# Fitting a nanobody to a charged surface of Otu1

A surface rich in charged and polar groups is comfortable in water, so a binder must replace the hydrogen bonds it displaces while finding places to pack. A nanobody faces this problem on Otu1, a putative ubiquitin thioesterase from Schizosaccharomyces pombe.

Target sequence: MSSLRLRLKYENQSAVETVEANATVGSFLDLVAAKFSLPRNSIALKFGFPPQDIPLVNSDVPLSTLVSSGQQILVLKNAATSFSTNEPAKPPIPNAATKPTFPPQTEISNPPAVSHQSKNTSQDPPYVSTPIGDIALRVMPDDNSCLFRALSKPLGFSPYELREIVANQVLSNPDIYSTAILGKPSIEYASWIRKETSWGGYIELSILSSHFGVEICSVDVKTGRVDSYNPQPATGQRTYIVYSGIHYDLAALAAVLWDTDVDVVLFDASDVTITPYVQQLASLLKNMHYYTDTASFSIRCTICGTGLVGEKDATAHALATGHTQFGEY

Starting nanobody: DVQLVESGGGLVQPGGSLRLSCAASGFTFSHYDVGWFRQAPGKEREFIGAIGYGNVYTTYADSVKGRFTISRDNSKNTLYLQMNSLRPEDTAVYYCAKDRATSYEWRDHIAYDYWGQGTLVTVSS

Co-folded model of the target and the binder:
Amino acid sequence: MSSLRLRLKYENQSAVETVEANATVGSFLDLVAAKFSLPRNSIALKFGFPPQDIPLVNSDVPLSTLVSSGQQILVLKNAATSFSTNEPAKPPIPNAATKPTFPPQTEISNPPAVSHQSKNTSQDPPYVSTPIGDIALRVMPDDNSCLFRALSKPLGFSPYELREIVANQVLSNPDIYSTAILGKPSIEYASWIRKETSWGGYIELSILSSHFGVEICSVDVKTGRVDSYNPQPATGQRTYIVYSGIHYDLAALAAVLWDTDVDVVLFDASDVTITPYVQQLASLLKNMHYYTDTASFSIRCTICGTGLVGEKDATAHALATGHTQFGEY
Amino acid sequence: DVQLVESGGGLVQPGGSLRLSCAASGFTFSHYDVGWFRQAPGKEREFIGAIGYGNVYTTYADSVKGRFTISRDNSKNTLYLQMNSLRPEDTAVYYCAKDRATSYEWRDHIAYDYWGQGTLVTVSS
Repeated sequence: MSSLRLRLKYENQSAVETVEANATVGSFLDLVAAKFSLPRNSIALKFGFPPQDIPLVNSDVPLSTLVSSGQQILVLKNAATSFSTNEPAKPPIPNAATKPTFPPQTEISNPPAVSHQSKNTSQDPPYVSTPIGDIALRVMPDDNSCLFRALSKPLGFSPYELREIVANQVLSNPDIYSTAILGKPSIEYASWIRKETSWGGYIELSILSSHFGVEICSVDVKTGRVDSYNPQPATGQRTYIVYSGIHYDLAALAAVLWDTDVDVVLFDASDVTITPYVQQLASLLKNMHYYTDTASFSIRCTICGTGLVGEKDATAHALATGHTQFGEY
Repeated sequence: DVQLVESGGGLVQPGGSLRLSCAASGFTFSHYDVGWFRQAPGKEREFIGAIGYGNVYTTYADSVKGRFTISRDNSKNTLYLQMNSLRPEDTAVYYCAKDRATSYEWRDHIAYDYWGQGTLVTVSS
């Protein structure tokens, strides 16, 4: 509510910025110009997937009406003042490790909010009772496919197949999925996302939402914030995933709490009552400390997923492990 | 037709080892997670372990962790279970199973849509 957290990409530079929820497009543009040392009038901003122009002509508009927290903002340098021409700025070469990856095991920082709990337990899942029934958390296996596993039931395809769909979309649309957007050439990105060890993130969510025409809402446990991936065209269906900082799980309406086969995982996108119910579940999970506090990390090793704080930690990690590929956390 | 055929069961003494195989056909084996279950006489089917489609991630029931190892060879469409340090309580019919792909729980038998016929393992002196 009080702030937007945005990832800014300009050529091979990236930064995570937090702006006030009432920040205007104009004030944000000033921040971007200062951050990347760019003339204010040469900047074009795009957001979402596929990338869409942020209208800059109405600089007094609150930024929060145009973008959501957690989104990536692509910063482009234009030779002209027209932002609708899409004249190419040289896209930044993203940090080679901009795609988050996680270790398959324990939390990296000491706060152990979400730990792998593949133990043989008969305990009920976390849930909240609502007028329409129980909204329950369906916990995904603690591996690097958790995003794809969470979406398998609502979308009807295996994690392997979902990864293949993403890879094929990337390969079929190389003008959209450029090195500037992906952090690596589209052929390499497609090969990378096919691997069982590669974590999915916002690029994958956007592609899958558009491919299937299903709105995907990611509800953050720590903040309660909802990040929506809106398809074009839309089928009118929505699904909810729960993001705990390094792990994705599925929110389901559990007709029978212990029988996942009868879960309702697709909702009418026009039903305004479901999102608050999932936010109640997120609040319960926050009280259970079911999240990883990633605020202390600035980078991540893309090879082993270790969270690191600053250049000195990255150097020490490289010396100890030989891993030299890092990305934004 | 989806088929899963277990083999390698038999009689073994306590402390011994046995390797089970599961030959898969009728589906693209490398696209699906697969798992092992067992059922002792008079008991419910018990989860043993599962392995991801890429042969990287495994999980095991506590009762077999450290003694059993799951692996797969996607080029041969075969799932394996290496069982070491066998005990009399490991006596059961062992089943391999194919994940239905739209389940998000490996440990529950309901996650699996096709099963083999089973192979009997008897651990007895």

Every structure and effect on binding here is computed, not measured. Each candidate is compared with the parent, the best design so far. Residues are numbered sequentially along each chain, without an antibody numbering scheme.

## The CDR2 and CDR3 loops

Problem: Predict the consequence of G54K for target engagement.

Solution: Probably far weaker engagement, so the parent stays. In CDR2, binder Gly54 makes a backbone hydrogen bond to target Glu196. The lysine candidate cannot be placed reliably, so contacts cannot explain the loss. A nearby acid evidently does not guarantee that a positive charge helps.

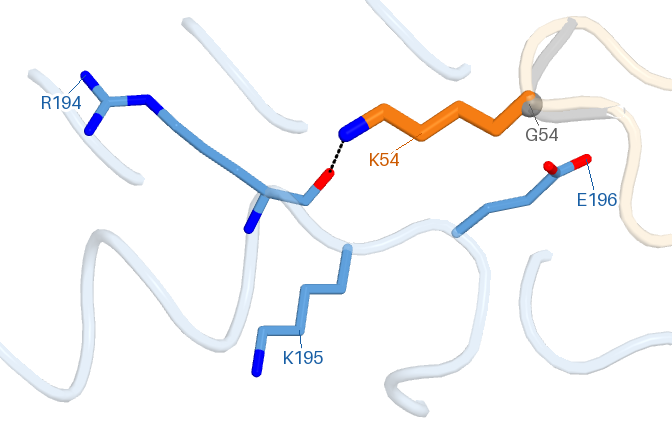
G54K near target Arg194, Lys195 and Glu196, with the parent overlaid on the new pose, the old side chain gray, the new one orange and target residues blue. In every panel, a dashed line is a polar contact in that particular model; the description keeps to bonds found in a majority of the models.

Problem: Should we worry that A101G might harm binding?

Solution: No, it is predicted to enhance it, and this candidate becomes the parent. In CDR3, binder Ala101 rests against target Ser158, whereas glycine only grazes that area. The pose shifts, and binder Thr102 gains packing against target Phe157. Losing the methyl group may let the loop settle more comfortably.

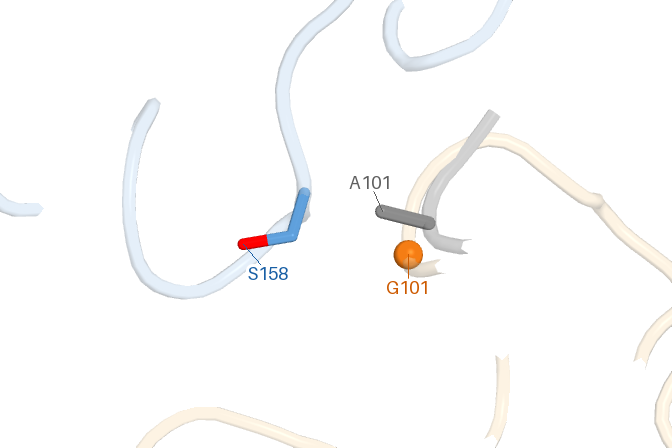
A101G beside target Ser158.

Problem: Relative to the parent, would V56R+Y57H+Y104W be expected to raise or lower binding?

Solution: Lower it, most likely, so the parent stays. Binder Tyr57 lies against target Asp143, Asn144, Glu196 and Thr197, while histidine keeps only Asp143. Binder Trp104 preserves the tyrosine's packing but lacks its hydroxyl and loses the hydrogen bond to target Asp263. Binder positions 53, 54 and 56 also lose backbone hydrogen bonds to target Glu196. No single change can be blamed.

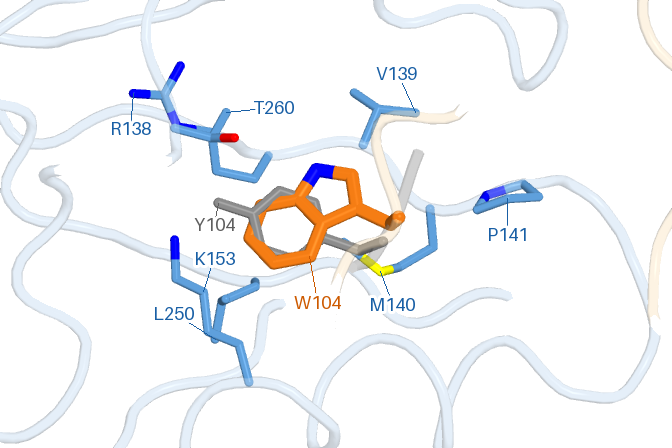
Y104W among target Arg138, Met140, Lys153, Leu250 and Thr260.

Problem: Would N55G+V56S+H109P+I110R hurt how this binder sticks to the target?

Solution: No, the set is predicted to help, and all four changes carry forward. Binder Ser56 keeps valine's backbone hydrogen bond to target Glu196 and adds one from its hydroxyl. Binder Ile110 only brushes target Asp261, whereas arginine forms a salt bridge with target Asp259. Binder position 55 stays marginal, and 109 has no lasting contact. Both new bonds suit an acidic surface, but the pose shifts and the credit cannot be divided.

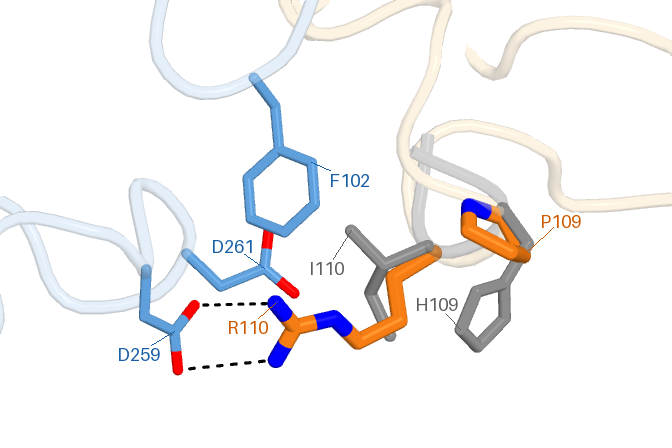
I110R+H109P near target Phe102, Asp259 and Asp261, with the parent overlaid on the new pose.

## Around the rim

Problem: Predict the consequence of T59E for target engagement.

Solution: Probably no change in engagement, and the parent stays. Neither threonine nor glutamate at this CDR2 position holds a contact with the target, so the added charge appears to find no partner.

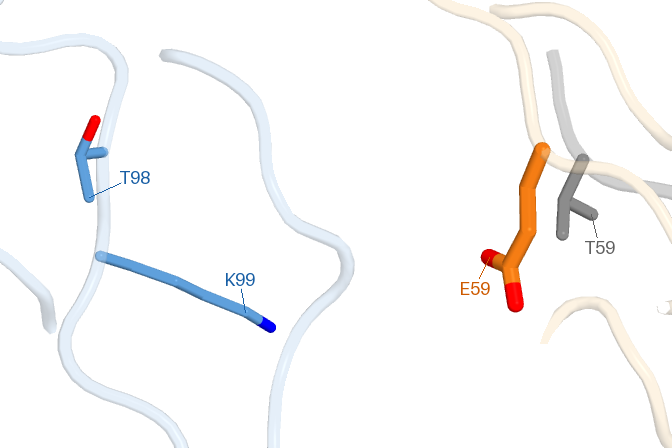
T59E near target Thr98 and Lys99.

Problem: Is there reason to fear that E105W might harm binding?

Solution: No, predicted binding is about the same, and the change is dropped. In CDR3, binder Glu105 leans on target Thr260, while tryptophan meets target Pro141 in a shifted pose. The large ring may simply trade one contact for another.

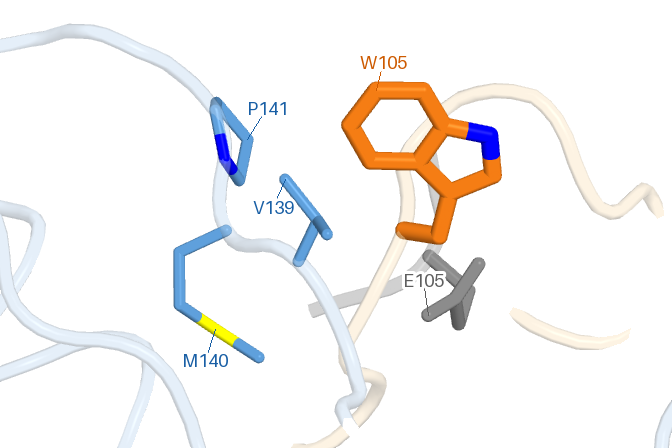
E105W beside target Val139, Met140 and Pro141, with the parent overlaid on the new pose.

Problem: Would G55N+S56V+R100A+P109H be expected to raise or lower binding?

Solution: Lower it greatly, most likely, so the parent stays. No dependable pose emerges. Valine removes the hydroxyl through which binder Ser56 bonds to target Glu196, yet binder Asn55, Val56 and His109 all occur in earlier designs that do dock. Suspicion therefore falls on losing binder Arg100, which has no stable target contact but might support CDR3. This candidate does not isolate that effect.

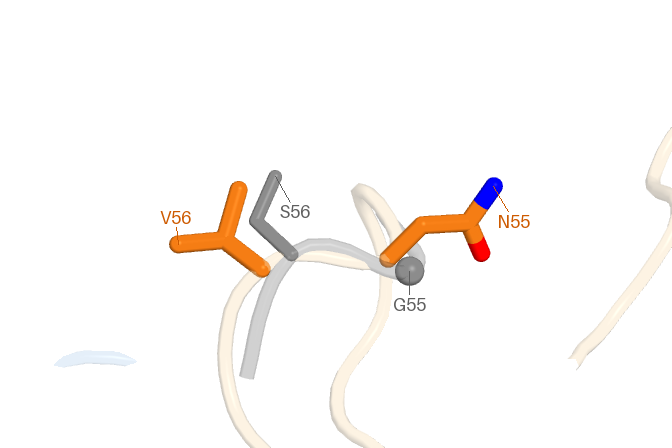
G55N+S56V, with the parent overlaid on the new pose and no target residue close enough to draw.

Problem: Would T59Y hurt the binder's hold on the target?

Solution: No, it is expected to help, and this candidate becomes the parent. Where threonine makes no lasting contact, binder Tyr59 packs against target Pro141 and Asp143 and hydrogen-bonds to the latter. Binder Tyr57 also gains a bond to the backbone of target Asn144. A long aromatic side chain tipped with a donor plausibly offers what threonine and glutamate cannot.

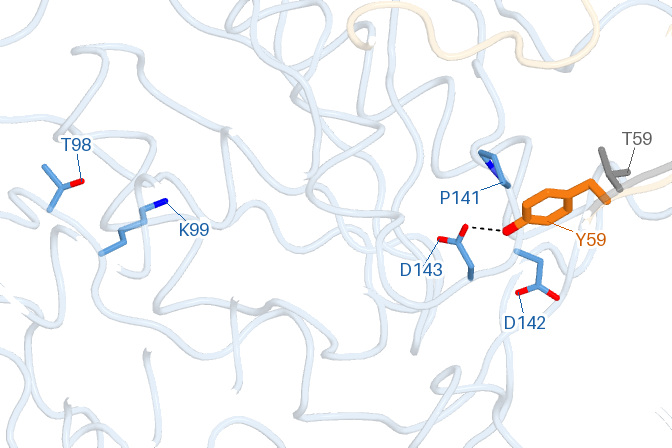
T59Y with target Pro141, Asp142 and Asp143.

## Facing target Arg149 and Glu196

Problem: Predict the consequence of G52E for target engagement.

Solution: Probably weaker engagement, so the parent stays. In CDR2, binder Gly52 only skims target Arg149 and Glu196. Glutamate presses a negative charge against that Glu196, and binder Tyr53 and Gly54 lose their backbone hydrogen bonds to it. Repulsion, perhaps with crowding, is the likely cause.

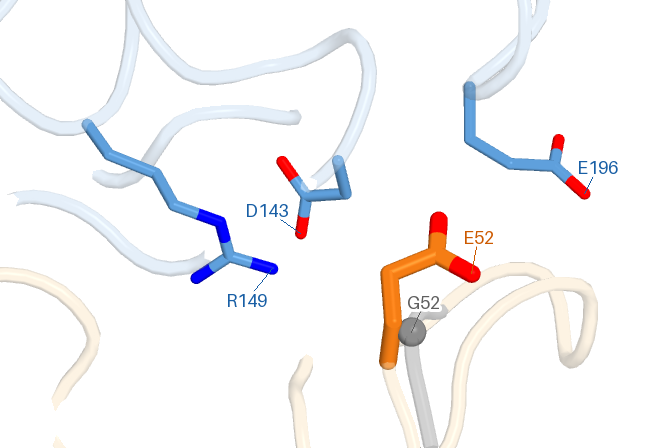
G52E among target Asp143, Arg149 and Glu196.

Problem: Should we worry that D33E might disrupt binding?

Solution: No, it seems to leave predicted binding alone, and aspartate is kept. Either acid at this CDR1 position forms a salt bridge with target Arg149. Glutamate avoids a close approach to the like charge of target Glu196, but binder Tyr57 and Tyr59 lose some packing, so gains and losses may cancel.

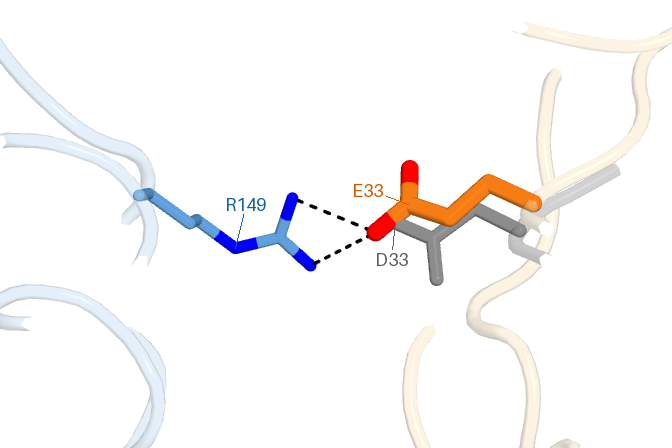
D33E beside target Arg149.

Problem: Relative to the parent, would G52S be expected to raise or lower binding?

Solution: Raise it slightly, most likely, and the change carries forward. Unlike glycine, binder Ser52 hydrogen-bonds to target Glu196, although binder Tyr53 gives up its backbone bond to that residue. A small neutral donor appears to suit a spot where glutamate does not.

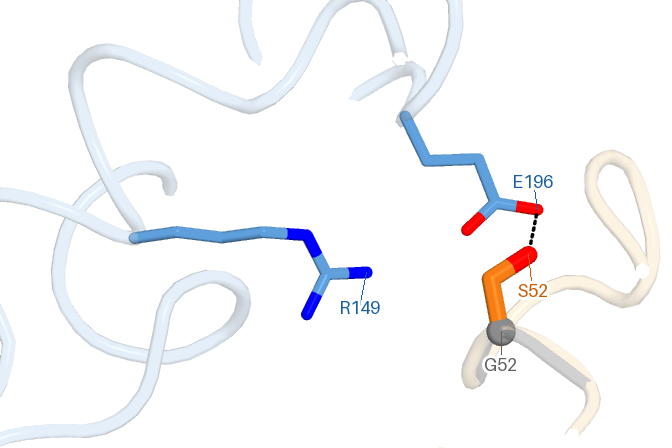
G52S with target Arg149 and Glu196, with the parent overlaid on the new pose.

## Along target Gly156 to Arg163

Problem: Would T102Q hurt how the binder sticks?

Solution: No real effect is predicted, and threonine stays. Both side chains at this CDR3 position lie against target Gly156 and Phe157. Glutamine adds a hydrogen bond to the backbone of that glycine, which may only repay the cost of ordering a longer side chain.

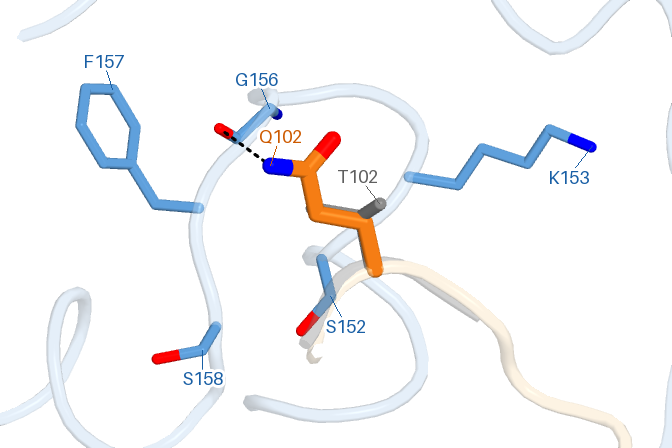
T102Q near target Ser152, Lys153, Gly156, Phe157 and Ser158.

Problem: Predict the consequence of Y53N for target engagement.

Solution: Probably weaker engagement, so the parent stays. In CDR2, binder Tyr53 packs against target Pro159, Tyr160 and Glu196 and hydrogen-bonds to target Arg163. Asparagine offers only a backbone bond to target Glu196, and binder Tyr104 loses its bond to target Asp263. A short amide seems unable to replace the ring's surface and reach.

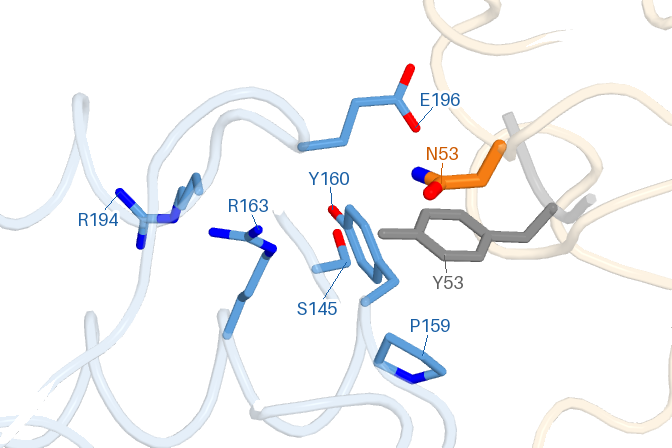
Y53N among target Pro159, Tyr160, Arg163 and Glu196.

Problem: Is there cause for concern that G54Y might harm binding?

Solution: No, modelled binding is about the same, and glycine is kept. Binder Tyr54 retains the backbone bond to target Glu196 and adds packing against it and target Tyr160, without evident benefit. Since this large ring fits, size alone is unlikely to explain the lysine result.

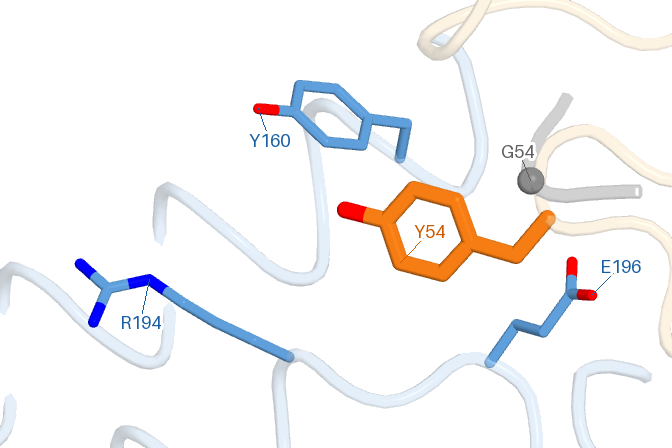
G54Y beside target Tyr160, Arg194 and Glu196.

## The whole interface

The best design carries G52S+N55G+V56S+T59Y+A101G+H109P+I110R. It is predicted to bind far better than the start, with a confidently modelled interface.

Final sequence: DVQLVESGGGLVQPGGSLRLSCAASGFTFSHYDVGWFRQAPGKEREFIGAISYGGSYTYYADSVKGRFTISRDNSKNTLYLQMNSLRPEDTAVYYCAKDRGTSYEWRDPRAYDYWGQGTLVTVSS

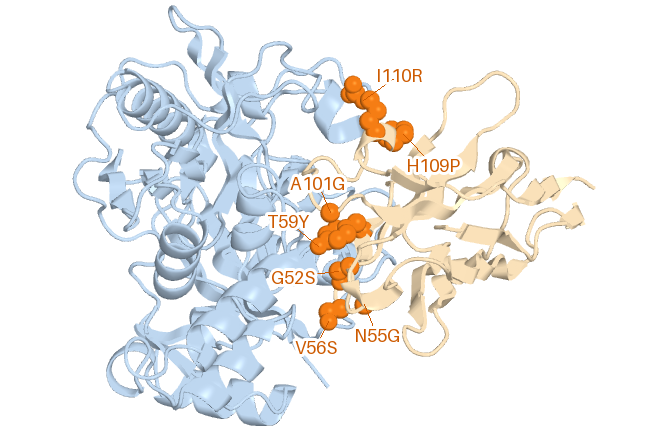
The final complex, with the target pale blue, the binder pale orange and side chains that differ from the start as orange spheres.

The predictions favor a CDR2 that surrounds target Glu196 with neutral hydrogen-bond donors, supplied by binder Ser52, Ser56 and the backbone of positions 54 to 56. They also favor tyrosines that both pack and hydrogen-bond: binder Tyr53, Tyr57, Tyr59 and Tyr104 reach target Arg163, Asn144, Asp143 and Asp263, respectively. Binder His31 and Trp106 add packing against target Tyr160 and Pro141.

In the favored models, the binder has an acid at 33 facing target Arg149, arginine at 110 facing target Asp259, and glycine at 101. Larger side chains tried at binder positions 102 and 105 bring no predicted gain. The predictions argue against glutamate at 52, asparagine at 53 and lysine at 54. On the less certain evidence of combined changes, they also discourage replacing binder Ser56, Tyr57, Arg100 or Tyr104.